An acidic surface with exposed hydrophobic side chains and an open strand edge poses a mixed chemical problem: a binder must cover the greasy parts while compensating the polar groups for the water they lose. Here that surface belonged to a Novosphingobium protein containing a regulator of ribonuclease activity B domain, and the binder was a nanobody.

Target sequence: MALLDENAKFLKEFAEEGLDLTQIRAVEFAHVFAEPADADAFAEAAVSEDASVDILEPEDEGDPWEVAVTYELVPTAEAITAIEEKLETLAEKHNGESDGWGIYDDE

Starting nanobody: QVKLQESGGGLVQPGESLTLSCAVSVRILIFEYMGWYRQAPGKQREMVASISRDGSGEYLDSVKGRFTVSRDNTKNTVKLQMNSLKPEDTAIYYCNAIRYPGRVWVSYWGQGTQVTVSS

Predicted structure:
């Protein structure tokens, strides 16, 4: 299943559960890194006026470093997929991986 | 439509107990995690207790042994039993539910219920 089709399916499921997809929502994209320097480099490269970036230290030895990039946008499959693909490419450049995305339904 | 409604907050004396309840408008089995967060004035919102679909609970260190989270999948409710309450437990308590199908998620929040423990 292509990434766009998967994201459209997830969004349809969320809409059926009552999420209003016509409103601006905080959408968070997660990325994982083995090394803190790579997480830092990715985080710096991902900073923009449209996104906030948070670096999360691993809880346990051996766990990855996490970097969350959050956009406020109307959550269409096209917009989410475009950002996910862009950030995945950027993460791979810094030896990291995409780790999914999520939506906050807290107004 | 997913709605979370908290109840059971109030004003109590130190050492007393309260039970918070969260009524959910849908079957709660669809959520991987449910739980309770709290926010005191001037502080960040913090996780207090989380319960997985399978019933495993996790707790903030300062509440371990005093608070118990539980779920009733038949009644679509999640509860927080709060024993031996202290003034530092004073906060607005929020119910939270996380839908996590595969690599994506949605986080739903209730409106909050005030718990005040007099000093």

Every structure and binding effect below was computed, so each is a plausible estimate and none is a measurement. Residues are numbered sequentially along each chain, without an antibody numbering scheme.

In the starting model, the binder's CDR3 loop paired backbone to backbone with the target strand from W101 to D105 and lay against the target helix bearing F10, E13, F14 and E17. Each round altered the template, meaning the best design so far.

Round 1 introduced R53K+V104A+Y108R. Binder R53, in CDR2, had no lasting target contact, V104 rested on target F10, F14 and W101, and Y108 touched target D105 and hydrogen-bonded to E17. With these changes engineered in, the target was predicted to find the binder a tighter partner, and the variant became the template. K53 stayed out of contact, A104 kept the same aromatic neighbours, and R108 traded the E17 bond for a salt bridge to target D105. The binder's N-terminus lost its contacts. The new charge pair or an easier fit for alanine may have helped, but their effects could not be separated.

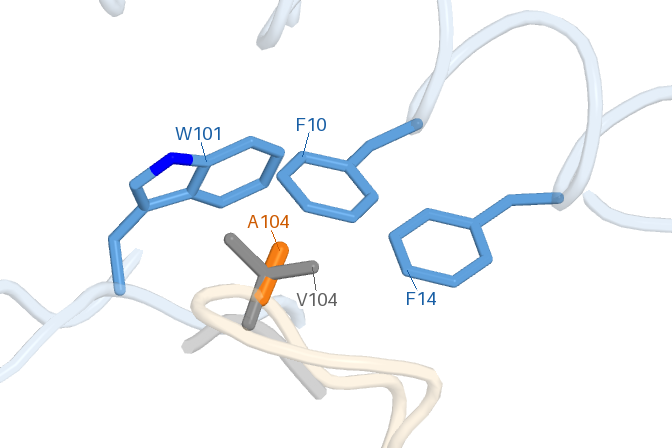
V104A beside target F10, F14 and W101, with the old side chain gray, the new one orange and target residues blue. In every panel, a dashed line is a polar contact in that particular model; the description keeps to bonds found in a majority of the models.

Round 2 tried R99N+S107P. Binder R99 had formed salt bridges with target E13 and E17 and touched F14, while S107 lay against target Y104 and made backbone hydrogen bonds to I103 and D105. Introduced into the template, the pair produced a loss in predicted binding and was dropped. N99 offered only a hydrogen bond to target E17, and P107 lost the backbone bonds. Proline has no amide hydrogen to donate, so broken strand pairing was a likely cost, alongside the missing positive charge.

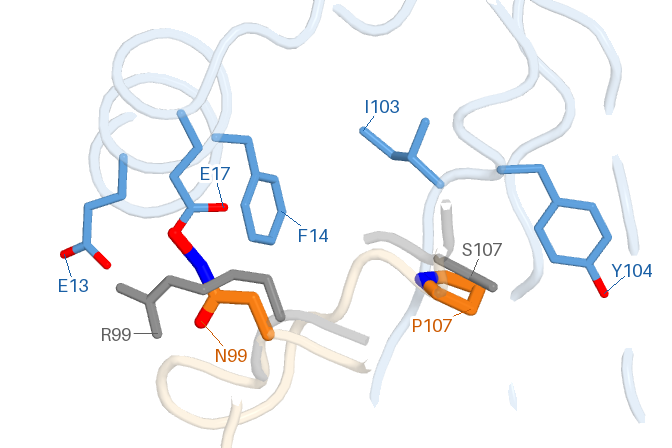
S107P and R99N with target E13, F14, E17, I103 and Y104.

Round 3 made P101Q+R108Y. Binder P101 had sat on target F10 and F14, and R108 had paired with target D105. With these changes, the computed affinity rose sharply, giving a new template. Q101 kept the aromatic contacts and added a hydrogen bond to target E13, which binder R99 released. Y108 touched target D105 without a salt bridge, and binder V2 gained a backbone bond to target G18. Glutamine plausibly suited this spot because its methylenes could cover the rings while its amide reached the acid, although the restored tyrosine may also have contributed.

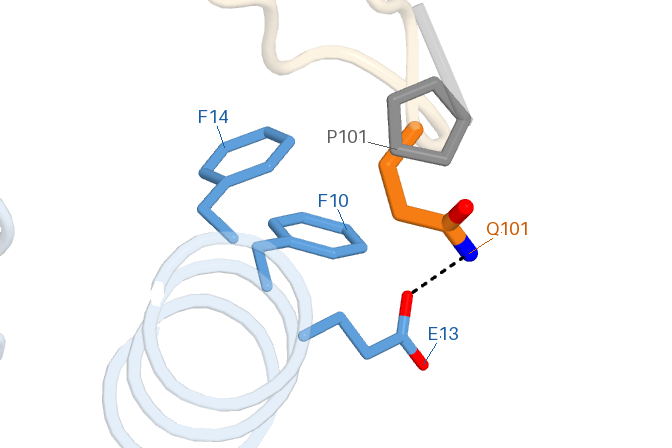
P101Q with target F10, E13 and F14.

Round 4 combined R99P+R103K+Y108P. Binder R99 had paired with target E17, and Y108 had touched D105. Binder R103 had bridged to target E6 and E84, hydrogen-bonded to N7 and the W101 backbone, and leaned on F10 and G100. All told, the variant was predicted to bind far more weakly and was set aside. It could not be placed reliably, so no new contacts could be read. The prolines may have distorted CDR3.

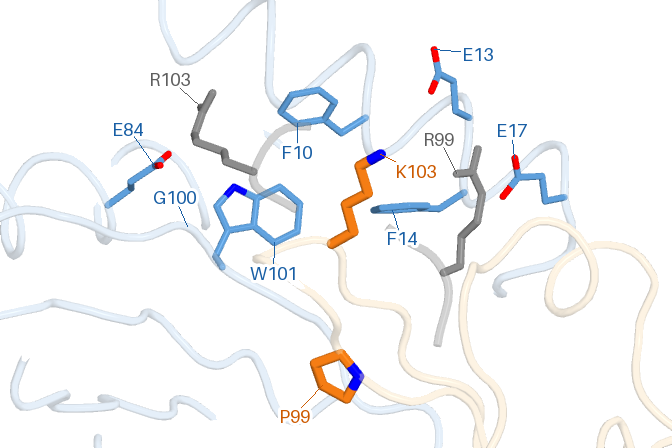
R103K and R99P, laid onto the template's pose, with target F10, E13, F14, E17, E84, G100 and W101.

Round 5 tested Q101N+R103F+S107F. Binder Q101 had touched target F10, F14 and E13, R103 had engaged target E6, N7 and E84, and S107 had paired with the target strand. Modelled binding weakened, and the template stood. N101 touched only target F10. F103 lay against target F10, E84, G100 and W101 but made none of arginine's polar bonds. Since F107 preserved the strand pairing, the losses at binder positions 101 and 103 seemed the likelier causes.

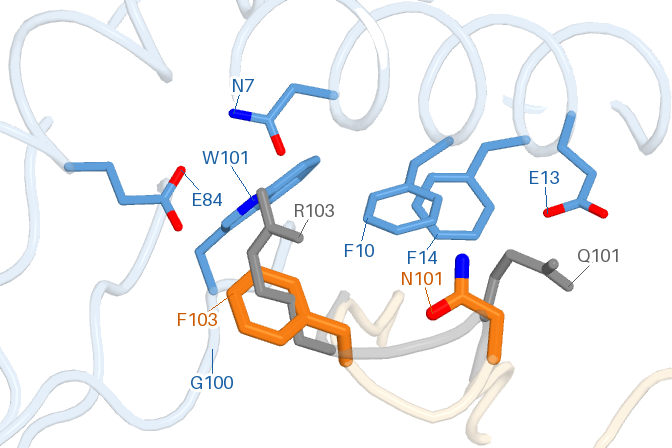
R103F and Q101N with target N7, F10, E13, F14, E84, G100 and W101.

Round 6 brought L29V+E32D+S107D. Binder L29 and E32, in CDR1, had no persistent target contact, while S107 touched target Y104 and bonded to the I103 and D105 backbone. According to the prediction, this set probably improved binding, and it became the template. V29 and D32 remained out of contact, D107 did what serine had done, and binder W105 exchanged contact with target Y104 for G100. These small differences did not explain the gain.

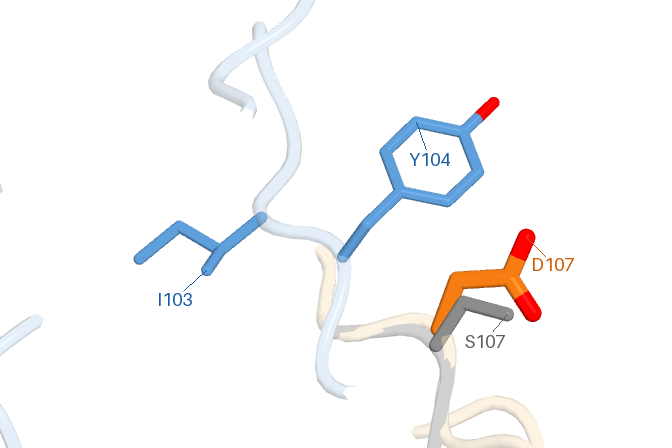
S107D with target I103 and Y104.

Round 7 introduced G102N+Y108D. Binder G102 had only grazed target F10, and Y108 had rested on target D105. The target was predicted to find this variant a much looser partner, and it was discarded. No dependable arrangement of the complex emerged. Aspartate may have been repelled by target D105, or the loop may have needed glycine's backbone freedom.

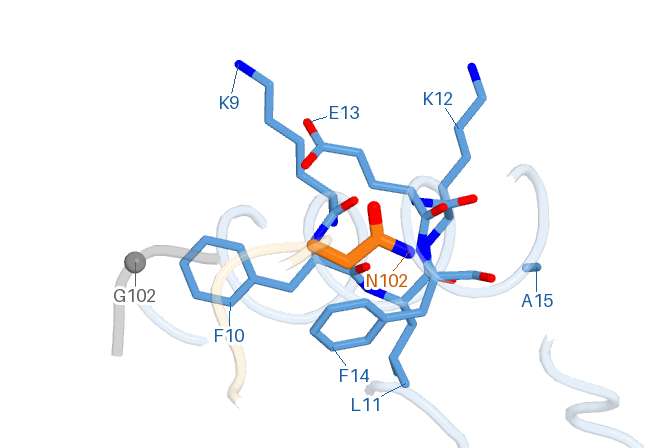
G102N, laid onto the template's pose, with target K9, F10, L11, K12, E13, F14 and A15.

Round 8 tried A104P+V106L+D107N. Binder A104 had nestled among target F10, F14 and W101, V106 had touched target F14 and L19, and D107 had paired with the strand. These changes produced a large loss in computed binding and were not kept. The binder's placement was too uncertain to assign contacts. Proline could have strained the loop, and leucine could have crowded valine's space.

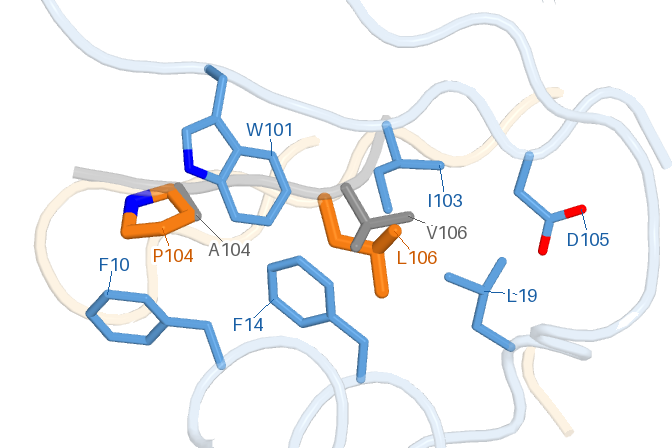
A104P and V106L with target F10, F14, L19, W101, I103 and D105.

Round 9 made R99I+V106W. Binder R99 had lain across target F14 and formed a salt bridge with E17, while V106 sat against target F14 and L19. The predicted affinity fell steeply, leaving the template in place. I99 kept the packing without the charge pair. W106 spread onto target E17, G18 and I103 and hydrogen-bonded to D105, yet binder V2 and Q101 lost their bonds to target G18 and E13. The bulky ring may have gained its contacts at its neighbours' expense, compounding the lost salt bridge.

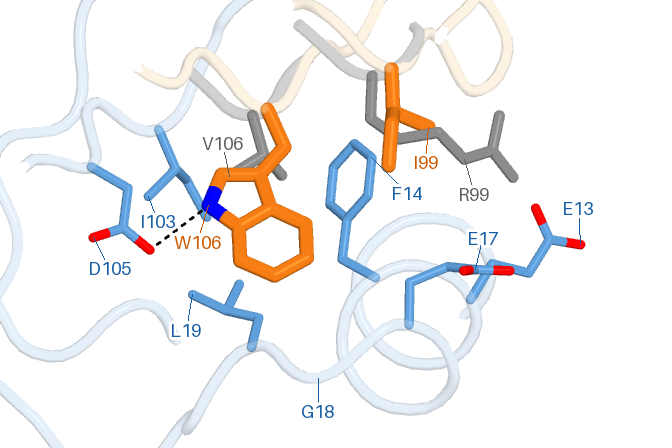
V106W and R99I with target E13, F14, E17, G18, L19, I103 and D105.

Round 10 tested Q101P+D107N. Binder Q101 had covered target F10 and F14 and bonded to E13, and D107 had bonded to the target backbone. Overall, the variant bound far more weakly in the model and was dropped. N107 kept the strand pairing, whereas P101 retained the rings but lost target E13, which paired with binder R99 again. Read with round 3, this pointed to glutamine's value at 101, though neither round changed it alone.

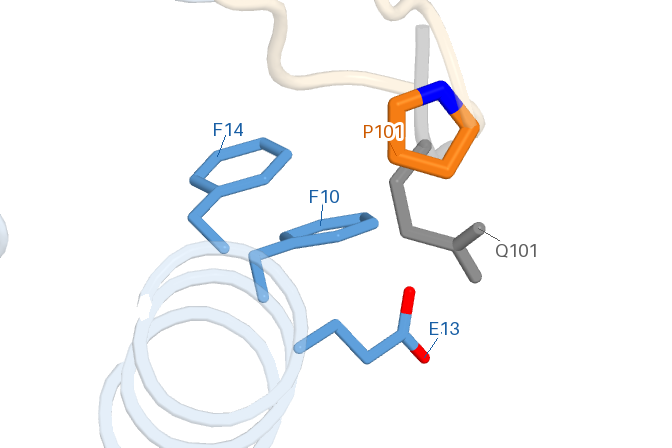
Q101P with target F10, E13 and F14.

Round 11 combined R99K+G102W+V106I. Binder R99 had contacted target F14 and E17, G102 had brushed F10, and V106 had met F14 and L19. Predicted binding weakened greatly, so the template stayed. K99 kept the salt bridge but left target F14, W102 lay on target F10, and I106 additionally reached target D105. Binder V2 and I30 lost their contacts with target G18 and E17, and binder E58 came near the like-charged target E59. Added bulk may have unsettled the wider fit.

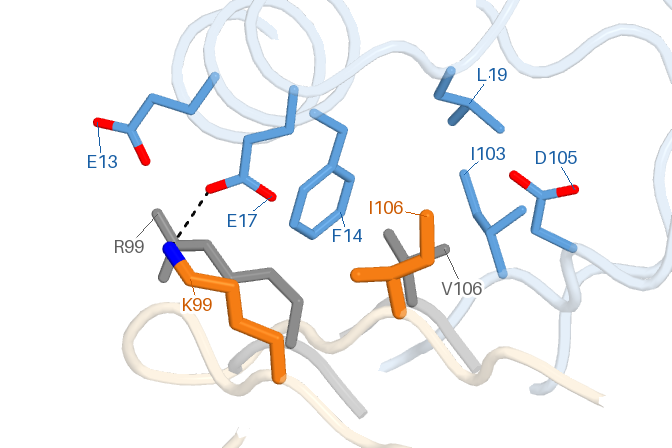
V106I and R99K with target E13, F14, E17, L19, I103 and D105.

Round 12 brought I30M+Y108F. Binder I30, in CDR1, had touched target E17, and Y108 had touched target D105. By the prediction, the pair probably impaired binding severely, and it was not retained. Both new residues kept the same partners, so the contacts left the loss unexplained.

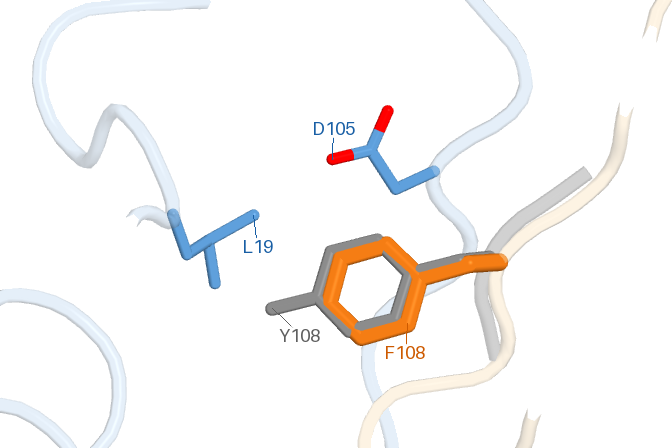
Y108F with target L19 and D105.

Round 13 introduced R99K+V106F+Y108W. Binder R99 had met target F14 and E17, V106 had met F14 and L19, and Y108 had met D105. The target was expected to find this a far looser partner, and the template was unchanged. K99 again kept the salt bridge while losing target F14. F106 extended to target I103 and D105, and W108 to L19, but binder V2 parted from target G18. As in round 9, a large ring at 106 may have wedged that edge apart.

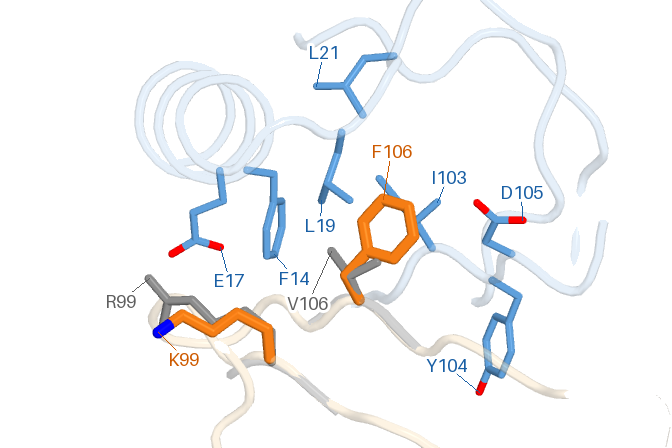
V106F and R99K with target F14, E17, L19, L21, I103, Y104 and D105.

Round 14 tried R103F+W105Y. Binder R103 had held target E6, N7 and E84, while W105 covered target G100, W101 and G102 and bonded to the W101 and I103 backbone. Placed in the template, the pair produced a large loss in modelled binding and was rejected. The binder moved, leaving F103 without a stable partner and Y105 just brushing target F14. Replacing both side chains probably removed the anchors that held the strands in register.

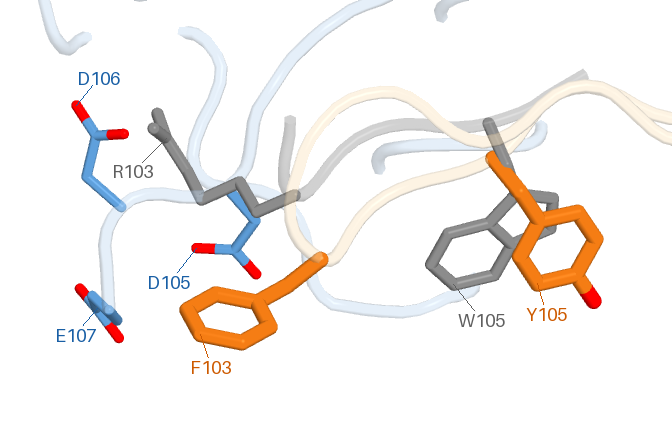
R103F and W105Y, with the template laid onto the variant's pose, beside target D105, D106 and E107.

Round 15 made R103V+Y108M. Binder R103 had reached across target F10 to E6, N7 and E84, and Y108 had leaned on target D105. The computed affinity fell a long way, and neither change was kept. V103 retained only target G100 and the W101 backbone bond, while M108 skimmed target L19 and D105. Short, uncharged valine could not replace arginine's polar network, and looser packing at 108 may have added to the cost.

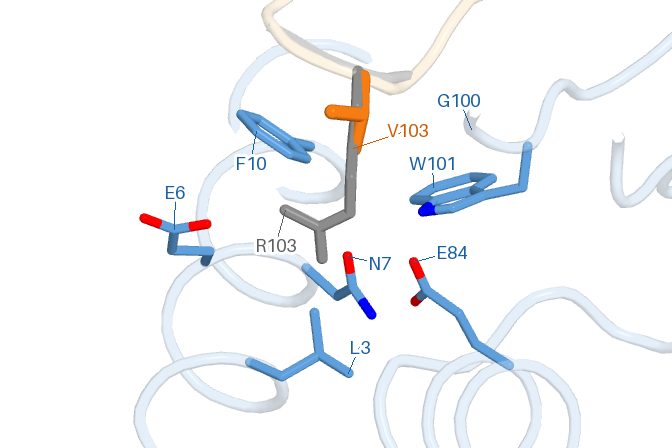
R103V with target L3, E6, N7, F10, E84, G100 and W101.

Round 16 tested R103K+W105A+Y108M. Binder R103 had bonded to target E6, N7 and E84, W105 had covered target G100 through G102, and Y108 had touched D105. Taken together, the variant was predicted to bind much more weakly and was set aside. K103 preserved the salt bridges but lost target N7, A105 kept only its backbone bonds, and M108 still touched target D105. Charge and strand pairing were apparently insufficient, perhaps because the flat surface over the target's glycines was left uncovered.

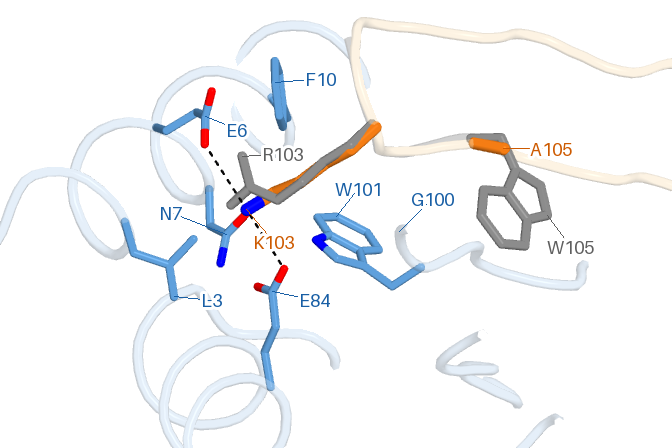
R103K and W105A with target L3, E6, N7, F10, E84, G100 and W101.

Round 17 combined Q101N+R103N+V106I. Binder Q101 had contacted target F10, E13 and F14, R103 had engaged E6, N7 and E84, and V106 had rested on F14 and L19. Modelled binding weakened markedly, and the template stood. N101 kept the rings and the hydrogen bond to target E13, and I106 kept valine's partners, but N103 held only the backbone bond to target W101. Losing arginine's side-chain contacts was the most evident candidate cause.

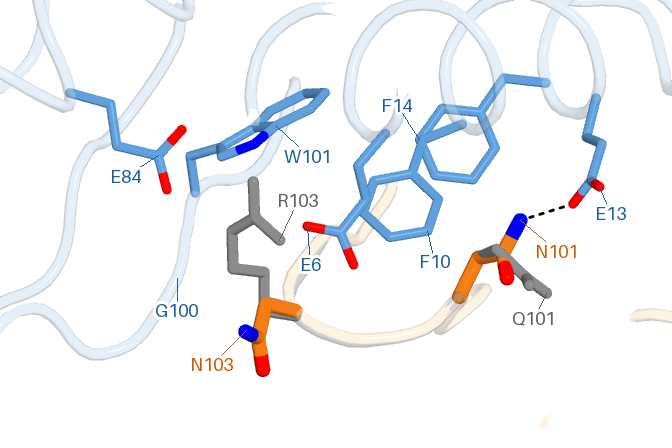
R103N and Q101N with target E6, F10, E13, F14, E84, G100 and W101.

The best design overall was the template from round 6, predicted to bind far better than the start. It carried L29V+E32D+R53K+P101Q+V104A+S107D, with position 108 back at tyrosine.

Final nanobody: QVKLQESGGGLVQPGESLTLSCAVSVRIVIFDYMGWYRQAPGKQREMVASISKDGSGEYLDSVKGRFTVSRDNTKNTVKLQMNSLKPEDTAIYYCNAIRYQGRAWVDYWGQGTQVTVSS

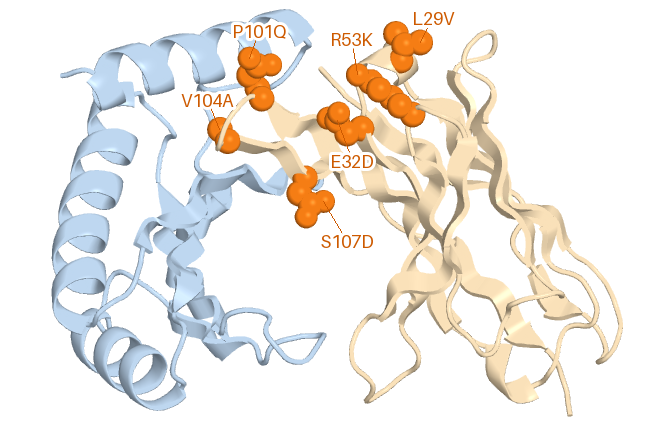
The final complex, with the target pale blue, the binder pale orange and side chains that differ from the start as orange spheres.

The predictions favored a CDR3 that paired with the target strand through the backbone of binder positions 103, 105 and 107. Along it, they favored arginine at 103 to reach target E6, N7 and E84, and tryptophan at 105 to cover target G100 through G102. Facing the helix, they favored arginine at binder position 99 and glutamine at 101, long side chains that could lie on aromatic rings and bond to target E17 and E13. Small hydrophobic residues, alanine at 104 and valine at 106, suited the patch around target F14, with glycine retained at binder position 102 and tyrosine at 108. Because changes always came in groups, each preference remained an inference. On that evidence, the things to avoid in the binder were proline in or beside the pairing strand, extra bulk at 106, an acid at 108, and the loss of either arginine or the tryptophan.